Nanobody swaps against a HemN C-terminal domain-containing protein

The target is a HemN C-terminal domain-containing protein from Oscillospiraceae: MSLTMLEEKTCSVFDIINSYNGITIEELIDNLNSKYADSFFFNAHVTLDDLIETNVLIGRLKIDNGCIFITERGKQYLNTLK

The starting nanobody, numbered sequentially along its chain, is: EVQLVESGGGLVQAGGSLRLSCAASGFTISKYSMYWYRQAPGKEREWVAAISDGGITAYADSVKGRFTISRDNSKNTVYLQMNSLKPEDTAVYYCNVLIRPGPYRYATYWGQGTQVTVSS

In silico complex, binder last:
């Protein structure tokens, strides 16, 4: 039990995305705000935008037609964090 | 108008090589990560490779060691060098960019694709 803060944030975001077959950024933000205090996601040096873009870069997420999808590579990574 | 135009696809025998090009217009690639995806018949489009604005590369496990993504910002072009090609590499290959017009705003653009067919 020693996830970094970045890993905890990533796990939270990926869990939400994984529960949808495509989620808009607005829906993702709404889900995060209902579950977490703003300080968990919005006061850090790693923004939600940064987290999404980094994970798109390395193939864990995909954005298409305004929706964010978790890929099989992303699901495999999520499983290593649980 | 953002446009991405892929070229360099074709028919090649297993073990062969191809070099794909993606010519971009309507934006400068220097500020963005650029991506290659592919779609085989009957399958979902899958991520193949990416290169960040700073030149950091990432690859799908299935292509690591065989494919190399590169960029030439002066030509506004991204390349995918594909070596040791296998029949399972047969797909339409797409160039892609993610542009951020503002916070929490994402615009994705795709090229028309270029067909790669690897015969056994």
């Amino acid at each position: 039990m020693s996830l970094t803060m970045l890993e905890e944030k990533t796990c939270s975001v990926f869990d939400i995305i994984n529960s949808y077959n495509g989620i808009t950024i607005e829906e993702l933000i709404d889900n995060l705000n209902s579950k977490y205090a703003d300080s968990f996601f919005f006061n850090a040096h790693v923004t939600l935008d940064d987290l999404i873009e980094t994970n798109v870069l390395i193939g864990r997420l995909k954005i298409d037609n305004g929706c964010i999808f978790i890929t099989e590579r992303g699901k495999q990574y999520l499983n290593t964090l649980k | 108008e953002v446009q991405l135009v892929e070229s360099g696809g074709g028919l090649v025998q297993a073990g062969g090589s191809l070099r794909l090009s993606c010519a971009a217009s309507g934006f400068t690639i220097s500020k963005y990560s650029m991506y290659w995806y592919r779609q085989a018949p009957g399958k979902e489009r899958e991520w193949v490779a990416a290169i960040s604005d700073g030149g950091i590369t990432a690859y799908a496990d299935s292509v690591k060691g065989r494919f190399t993504i590169s960029r030439d910002n002066s030509k506004n072009t991204v390349y995918l060098q594909m070596n040791s090609l296998k029949p399972e590499d047969t797909a339409v290959y797409y160039c892609n960019v993610l542009i951020r017009p503002g916070p929490y705003r994402y615009a994705t653009y795709w090229g028309q694709g270029t067909q790669v067919t690897v015969s056994s």

All structures here are computer models, and the binding outcomes drawn from them are predictions, not measurements.

Problem: Is swapping the nanobody's Ser52 to Asn, Thr57 to Lys and Tyr104 to Gly predicted to harm or help the complex?

Solution: It harms it greatly, and the mutant finds no reliable binding position. In CDR2, Ser52 rests on target Leu57, while Thr57 has no steady partner. In CDR3, Tyr104 lies against target Ile25, Ile29, Leu48 and Asp49. Losing that ring is a plausible cause, though the swaps are not separated. The starting design remains the parent sequence, the best so far.

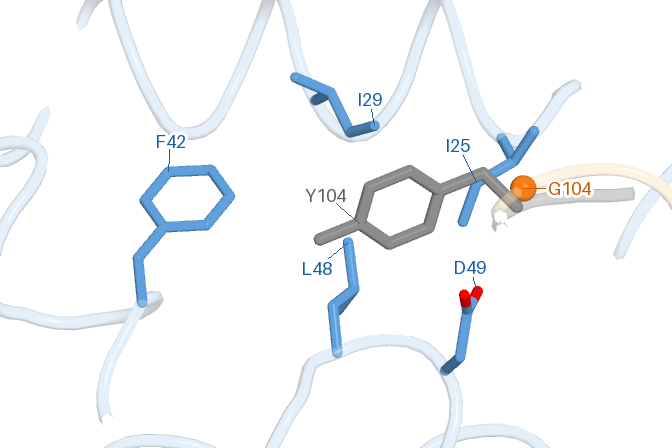
Tyr104 to Gly near target Ile25, Ile29 and Asp49, with the old side chain gray, the new one orange and target residues blue. In every panel, a dashed line is a polar contact in that particular model; the text goes by what most predictions agree on, which may be fewer bonds.

Problem: If we swap Tyr106 to Leu in CDR3, do we lose predicted affinity?

Solution: Yes, it falls sharply, and no convincing complex forms. Tyr106 packs against target Ile25, Ile52 and Ile63 and hydrogen-bonds to Asp49. Leucine is hydrophobic, but probably cannot fill this space as a broad, flat ring does. The parent sequence stays.

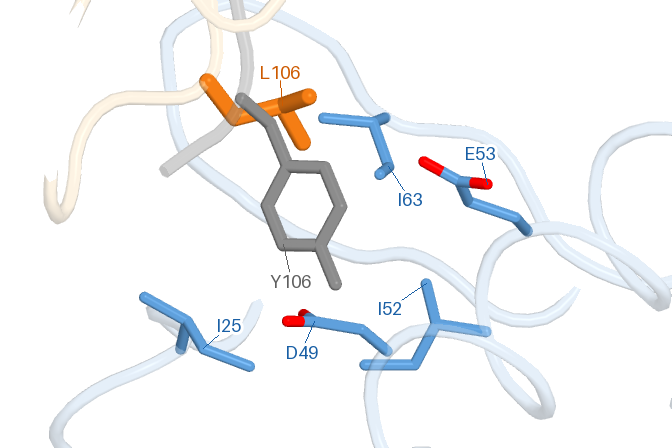
Tyr106 to Leu, overlaid on the parent's pose, near target Ile25, Asp49, Ile52 and Ile63.

Problem: Is modeled binding preserved in the Tyr106 to Phe mutant?

Solution: Preserved and improved. Phe106 gives up the hydrogen bond and the Ile25 contact, but packs against target Asp49, Ile52 and Ile63. Elsewhere, the nanobody's Leu98 reaches target Val56, and its Lys64 no longer sits near the like-charged target Arg73. The ring seems to matter more than the hydroxyl in this largely oily site. This mutant becomes the parent sequence.

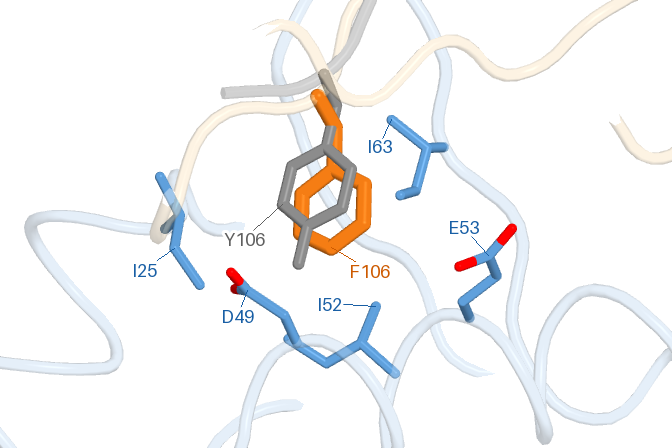
Tyr106 to Phe near target Ile25, Asp49, Ile52 and Ile63.

Problem: Does swapping Thr108 to Leu in CDR3 weaken or strengthen predicted binding?

Solution: It weakens it greatly, leaving the nanobody's placement uncertain. Thr108 lies against Ile63 on a target strand. Leucine might seem a natural partner for isoleucine, but the spot may need a shorter side chain or threonine's hydroxyl. Thr108 stays.

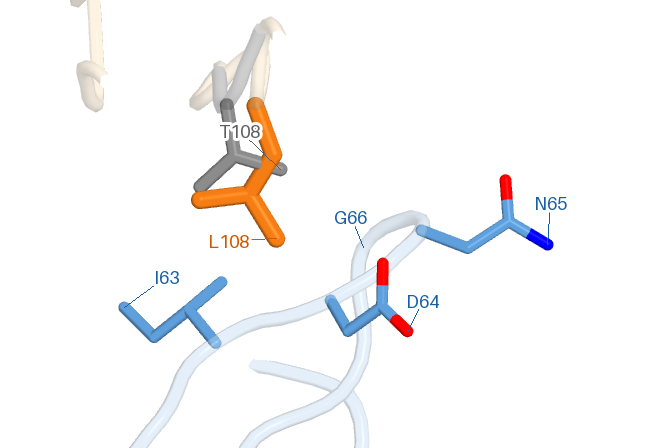
Thr108 to Leu, overlaid on the parent's pose, near target Ile63, Asp64 and Asn65.

Problem: Is Pro103 to Arg, in CDR3, expected to harm or help the complex?

Solution: Neither; it is roughly neutral. Pro103 only grazes target Asp49, and arginine merely brushes Asp49 and Asn43. The new positive charge forms no salt bridge, which may be why it adds nothing. The swap is not carried forward.

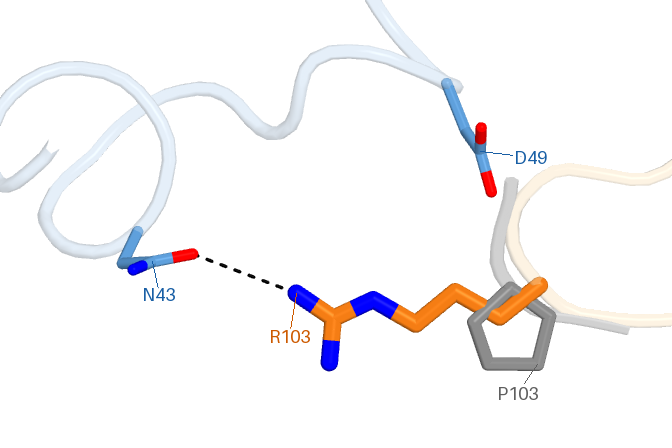
Pro103 to Arg near target Asn43 and Asp49.

Problem: If we swap Tyr35 to Phe, Ile51 to His and Phe106 to Tyr, do we lose predicted affinity?

Solution: Yes, a great deal, and the model cannot place the mutant reliably. Tyr35 in CDR1 packs against target Val56 and Leu57, and Ile51 in CDR2 just reaches Leu57. Tyr106 undoes an earlier gain, but the starting design bound in the model with it, so the other swaps probably contribute. The parent sequence is unchanged.

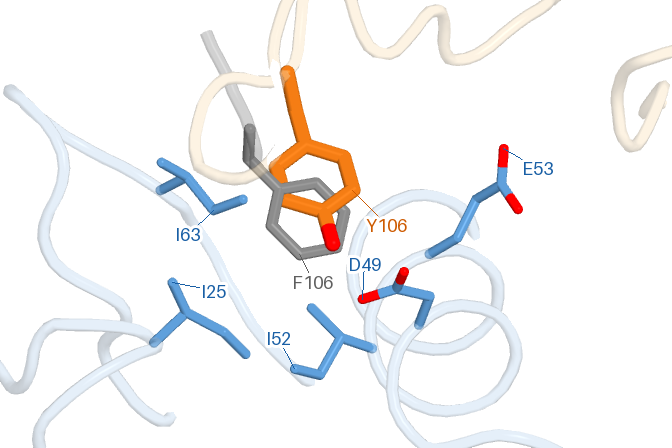
Phe106 to Tyr near target Ile25, Asp49, Ile52 and Ile63.

Problem: Is modeled binding preserved with Tyr35 to Trp, Arg100 to Asn and Phe106 to Val?

Solution: No, it is much reduced, with no dependable complex. Arg100 in CDR3 forms salt bridges with target Asp49, Asp50 and Glu53, which neutral asparagine cannot replace. Valine removes the ring at 106, and tryptophan may crowd target Val56 and Leu57. Any of these could be responsible, and none is kept.

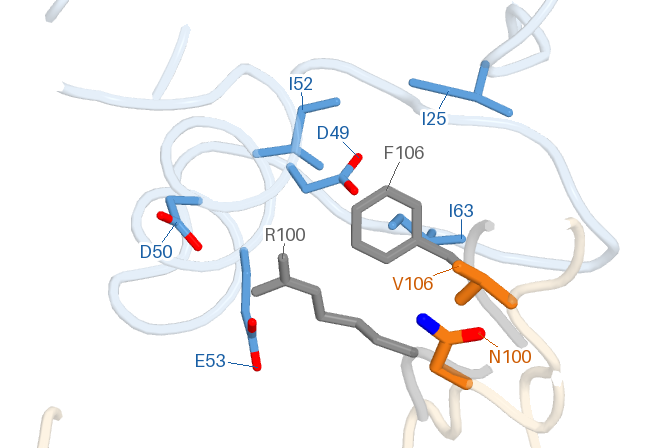
Phe106 to Val and Arg100 to Asn, overlaid on the parent's pose, near target Asp49, Asp50, Ile52 and Glu53.

Problem: Does Thr57 to Lys on its own weaken or strengthen predicted binding?

Solution: Neither; it holds steady. This CDR2 position makes no lasting target contact with either side chain. The first mutant's loss therefore more likely came from its swaps at 52 or 104. The parent sequence keeps Thr57.

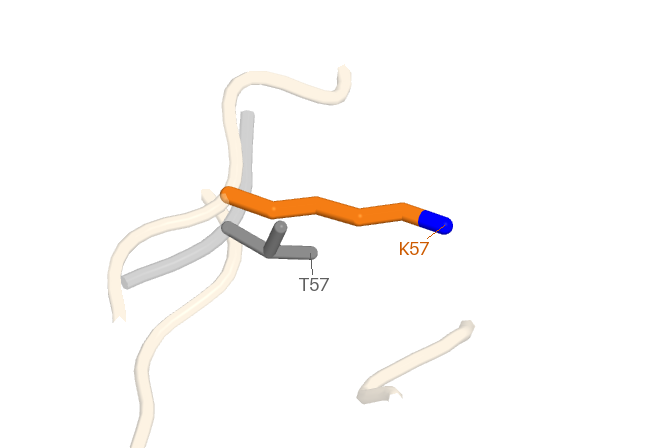
Thr57 to Lys, with no target residue close enough to draw.

Problem: Are the CDR3 swaps Pro103 to Arg, Tyr104 to His and Arg105 to Lys together predicted to harm or help?

Solution: They help. His104 keeps tyrosine's packing against target Ile25, Ile29 and Asp49 and its backbone hydrogen bond to Asp49, and adds another hydrogen bond to that aspartate. Arg103 only skims Asp49, and position 105 has no steady partner before or after. Histidine's polar ring is a plausible source of the gain, but it is not tested alone. All three swaps enter the parent sequence.

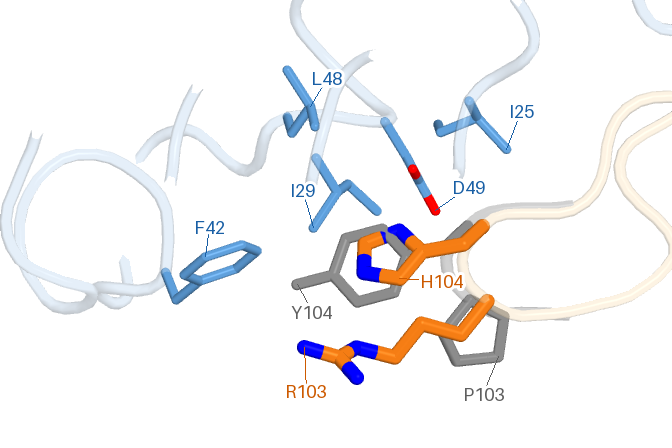
Tyr104 to His and Pro103 to Arg near target Ile25, Ile29 and Asp49.

Problem: If we swap Ile51 to Gly, Leu98 to Arg and Thr108 to Gln, do we lose predicted affinity?

Solution: Yes, it drops steeply, and no clear binding position emerges. Leu98 in CDR3 sits against target Val56 and Ile63, an oily setting ill suited to a charge. Glutamine lengthens the side chain facing Ile63 at 108, and glycine at 51, which has little target contact, could loosen CDR2. The blame cannot be divided, and the parent sequence stands.

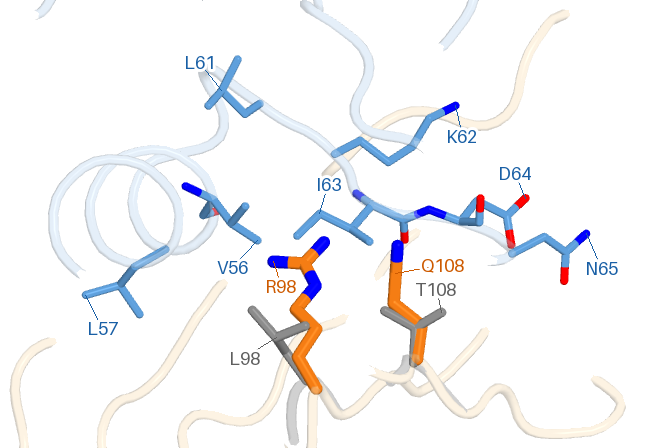
Leu98 to Arg and Thr108 to Gln, overlaid on the parent's pose, near target Val56, Ile63 and Asn65.

Problem: Is modeled binding preserved in the His104 to Asp mutant?

Solution: No, it is greatly reduced, and the complex becomes uncertain. His104 covers target Ile25 and Ile29 while hydrogen-bonding to Asp49. Aspartate has no ring to lay on the isoleucines, and its negative charge probably repels Asp49. His104 stays.

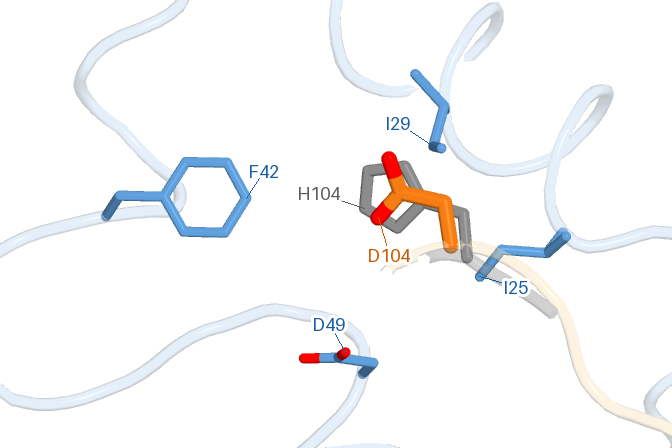
His104 to Asp near target Ile25, Ile29 and Asp49.

Problem: Does Tyr59 to Ala, in CDR2, weaken or strengthen predicted binding?

Solution: Neither; it is about the same. Both side chains make only glancing contact with target Arg73, so this ring apparently contributes little to the interface. The parent sequence keeps Tyr59.

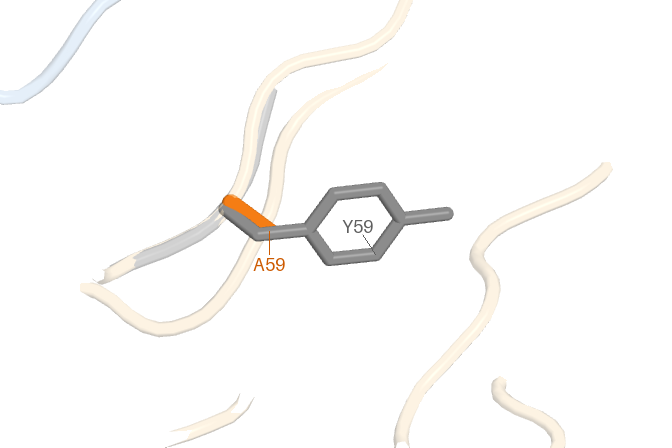
Tyr59 to Ala, with no target residue close enough to draw.

Problem: Is swapping Thr28 to Ser, His104 to Gly and Phe106 to Tyr expected to harm or help?

Solution: It harms the complex severely, leaving no trustworthy fit. Thr28 in CDR1 has no steady target contact. Glycine strips away the ring lying on target Ile25 and Ile29, and Tyr106 returns a hydroxyl to a site where Phe did better. As in the first mutant, Gly104 is a suspect without being isolated. None of the swaps is kept.

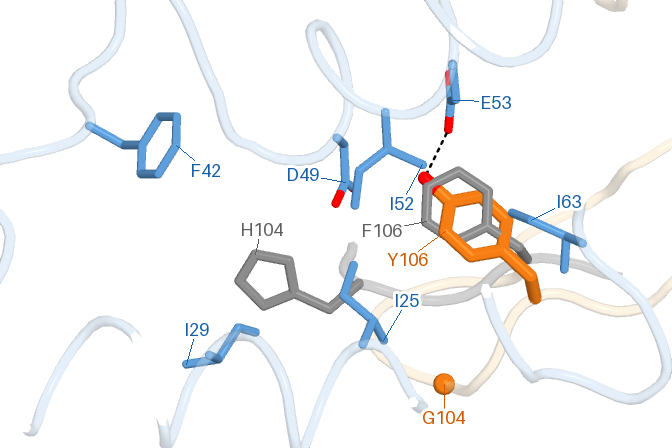
Phe106 to Tyr and His104 to Gly near target Ile25, Ile29, Asp49 and Ile52.

Problem: If we swap Ser52 to Phe, Arg103 to Tyr and Thr108 to His, do we lose predicted affinity?

Solution: Yes, heavily, and the nanobody has no well-defined place on the target. Rings replace the small Ser52, against target Leu57, and Thr108, against target Ile63, so crowding at either is plausible. Arg103 hardly meets target Asp49 and seems a less likely cause. The parent sequence stays.

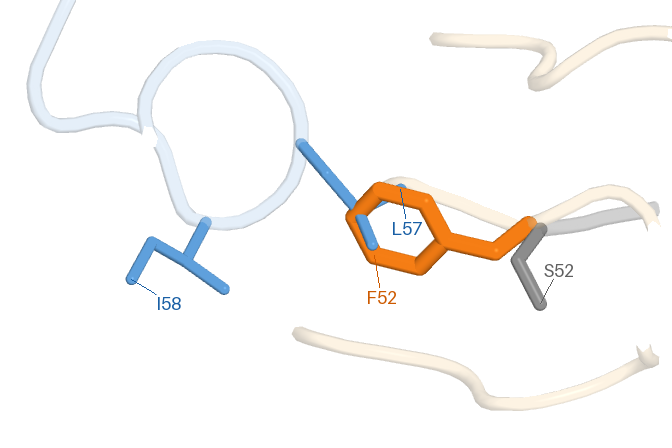
Ser52 to Phe, overlaid on the parent's pose, near target Leu57 and Ile58.

Problem: Is modeled binding preserved in the Leu98 to Lys mutant?

Solution: No, it is far weaker, with no credible complex. Leu98 packs against target Val56 and Ile63, where lysine would probably have to bury its charge. This single swap supports the suspicion about Arg98 earlier. Leu98 stays.

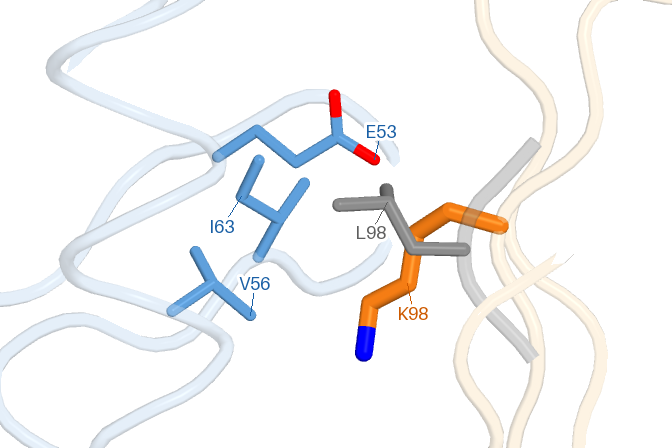
Leu98 to Lys, overlaid on the parent's pose, near target Glu53, Val56 and Ile63.

Problem: Does Phe106 to Ser weaken or strengthen predicted binding?

Solution: It weakens it drastically, and the model settles on no firm arrangement. In the current parent sequence, Phe106 lies among target Ile25, Asp49, Ile52 and Ile63. Small, polar serine presumably leaves that hydrophobic space empty. Phe106 stays.

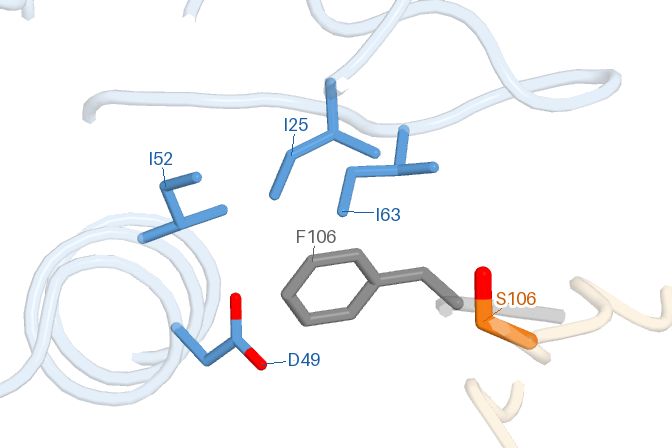
Phe106 to Ser, overlaid on the parent's pose, near target Ile25, Asp49, Ile52 and Ile63.

Problem: Is Ala58 to Tyr, in CDR2, predicted to harm or help the complex?

Solution: It helps. Alanine reaches only target Ile58, whereas tyrosine spans both Leu57 and Ile58, probably covering more of this hydrophobic stretch of helix. The nanobody's Ser52 loses its contact with Leu57, and its framework Trp110 gains packing against target Asp64. This mutant becomes the parent sequence.

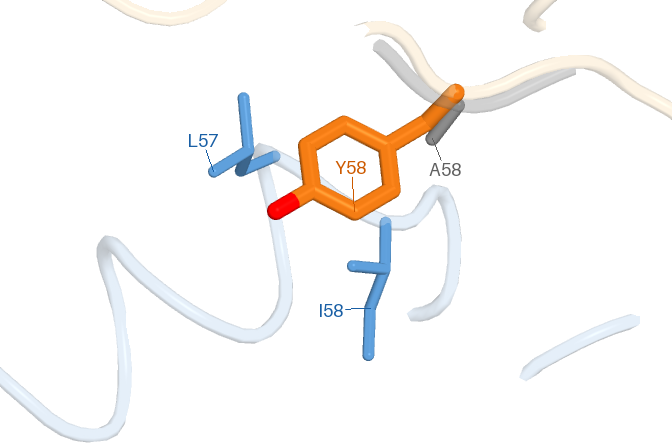
Ala58 to Tyr near target Leu57 and Ile58.

Problem: If we swap Tyr58 to Ile, do we lose predicted affinity?

Solution: Yes, by a wide margin. The new isoleucine still touches target Ile58 but misses Leu57. The nanobody's His104 also loses its packing on target Ile25, and Trp110 its packing on target Asp64. The branched side chain may shift the whole nanobody slightly, so hydrophobicity alone seems insufficient. Tyr58 stays.

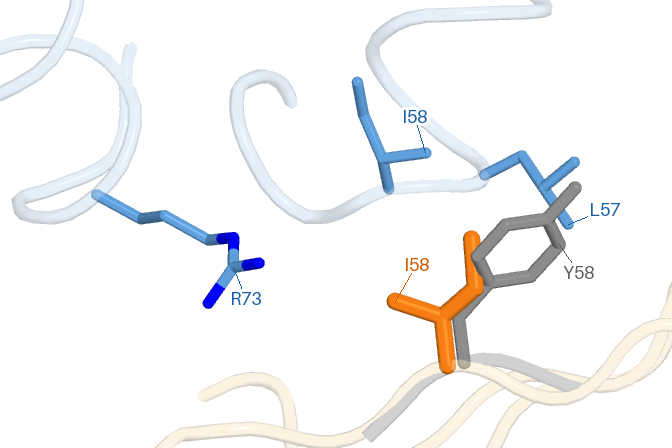
Tyr58 to Ile near target Leu57, Ile58 and Arg73.

The best design overall carries Ala58 to Tyr, Pro103 to Arg, Tyr104 to His, Arg105 to Lys and Tyr106 to Phe. It is predicted to bind far better than the starting nanobody, with a confidently modeled interface: EVQLVESGGGLVQAGGSLRLSCAASGFTISKYSMYWYRQAPGKEREWVAAISDGGITYYADSVKGRFTISRDNSKNTVYLQMNSLKPEDTAVYYCNVLIRPGRHKFATYWGQGTQVTVSS

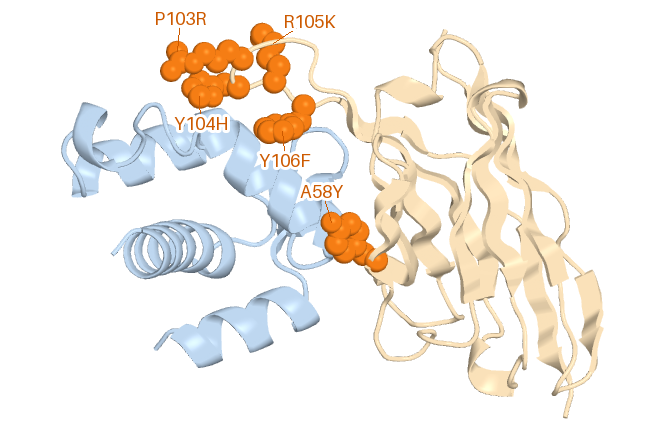
The whole final complex, with the target pale blue, the nanobody pale orange and side chains that differ from the start as orange spheres.

Against this target, the predictions favor rings on the hydrophobic patches: Phe106 among target Ile25, Ile52 and Ile63, Tyr58 across target Leu57 and Ile58, and a ring at 104 over target Ile25 and Ile29. The best design has histidine there, hydrogen-bonded to Asp49. The predictions also favor hydrophobic Leu98 against target Val56 and Ile63, and compact Thr108, which in the final model touches Ile63 and hydrogen-bonds to the backbone of target Asn65.

Other contacts look worth keeping, although no single swap tests them. Arg100 pairs with target Asp50 and Glu53, and Tyr35 packs on target Val56 and Leu57 and hydrogen-bonds to the latter's backbone. In the framework, Tyr37 meets target Lys62, Trp47 meets Ile58, Gly59 and Arg73, Asp61 pairs with Arg73, and Trp110 bonds to Asp64.

The nanobody's positions 57, 59 and 103 tolerate the single swaps tried. The predictions argue against a positive charge at 98, an acid or probably glycine at 104, a non-aromatic side chain at 106, added bulk at 108 and isoleucine at 58.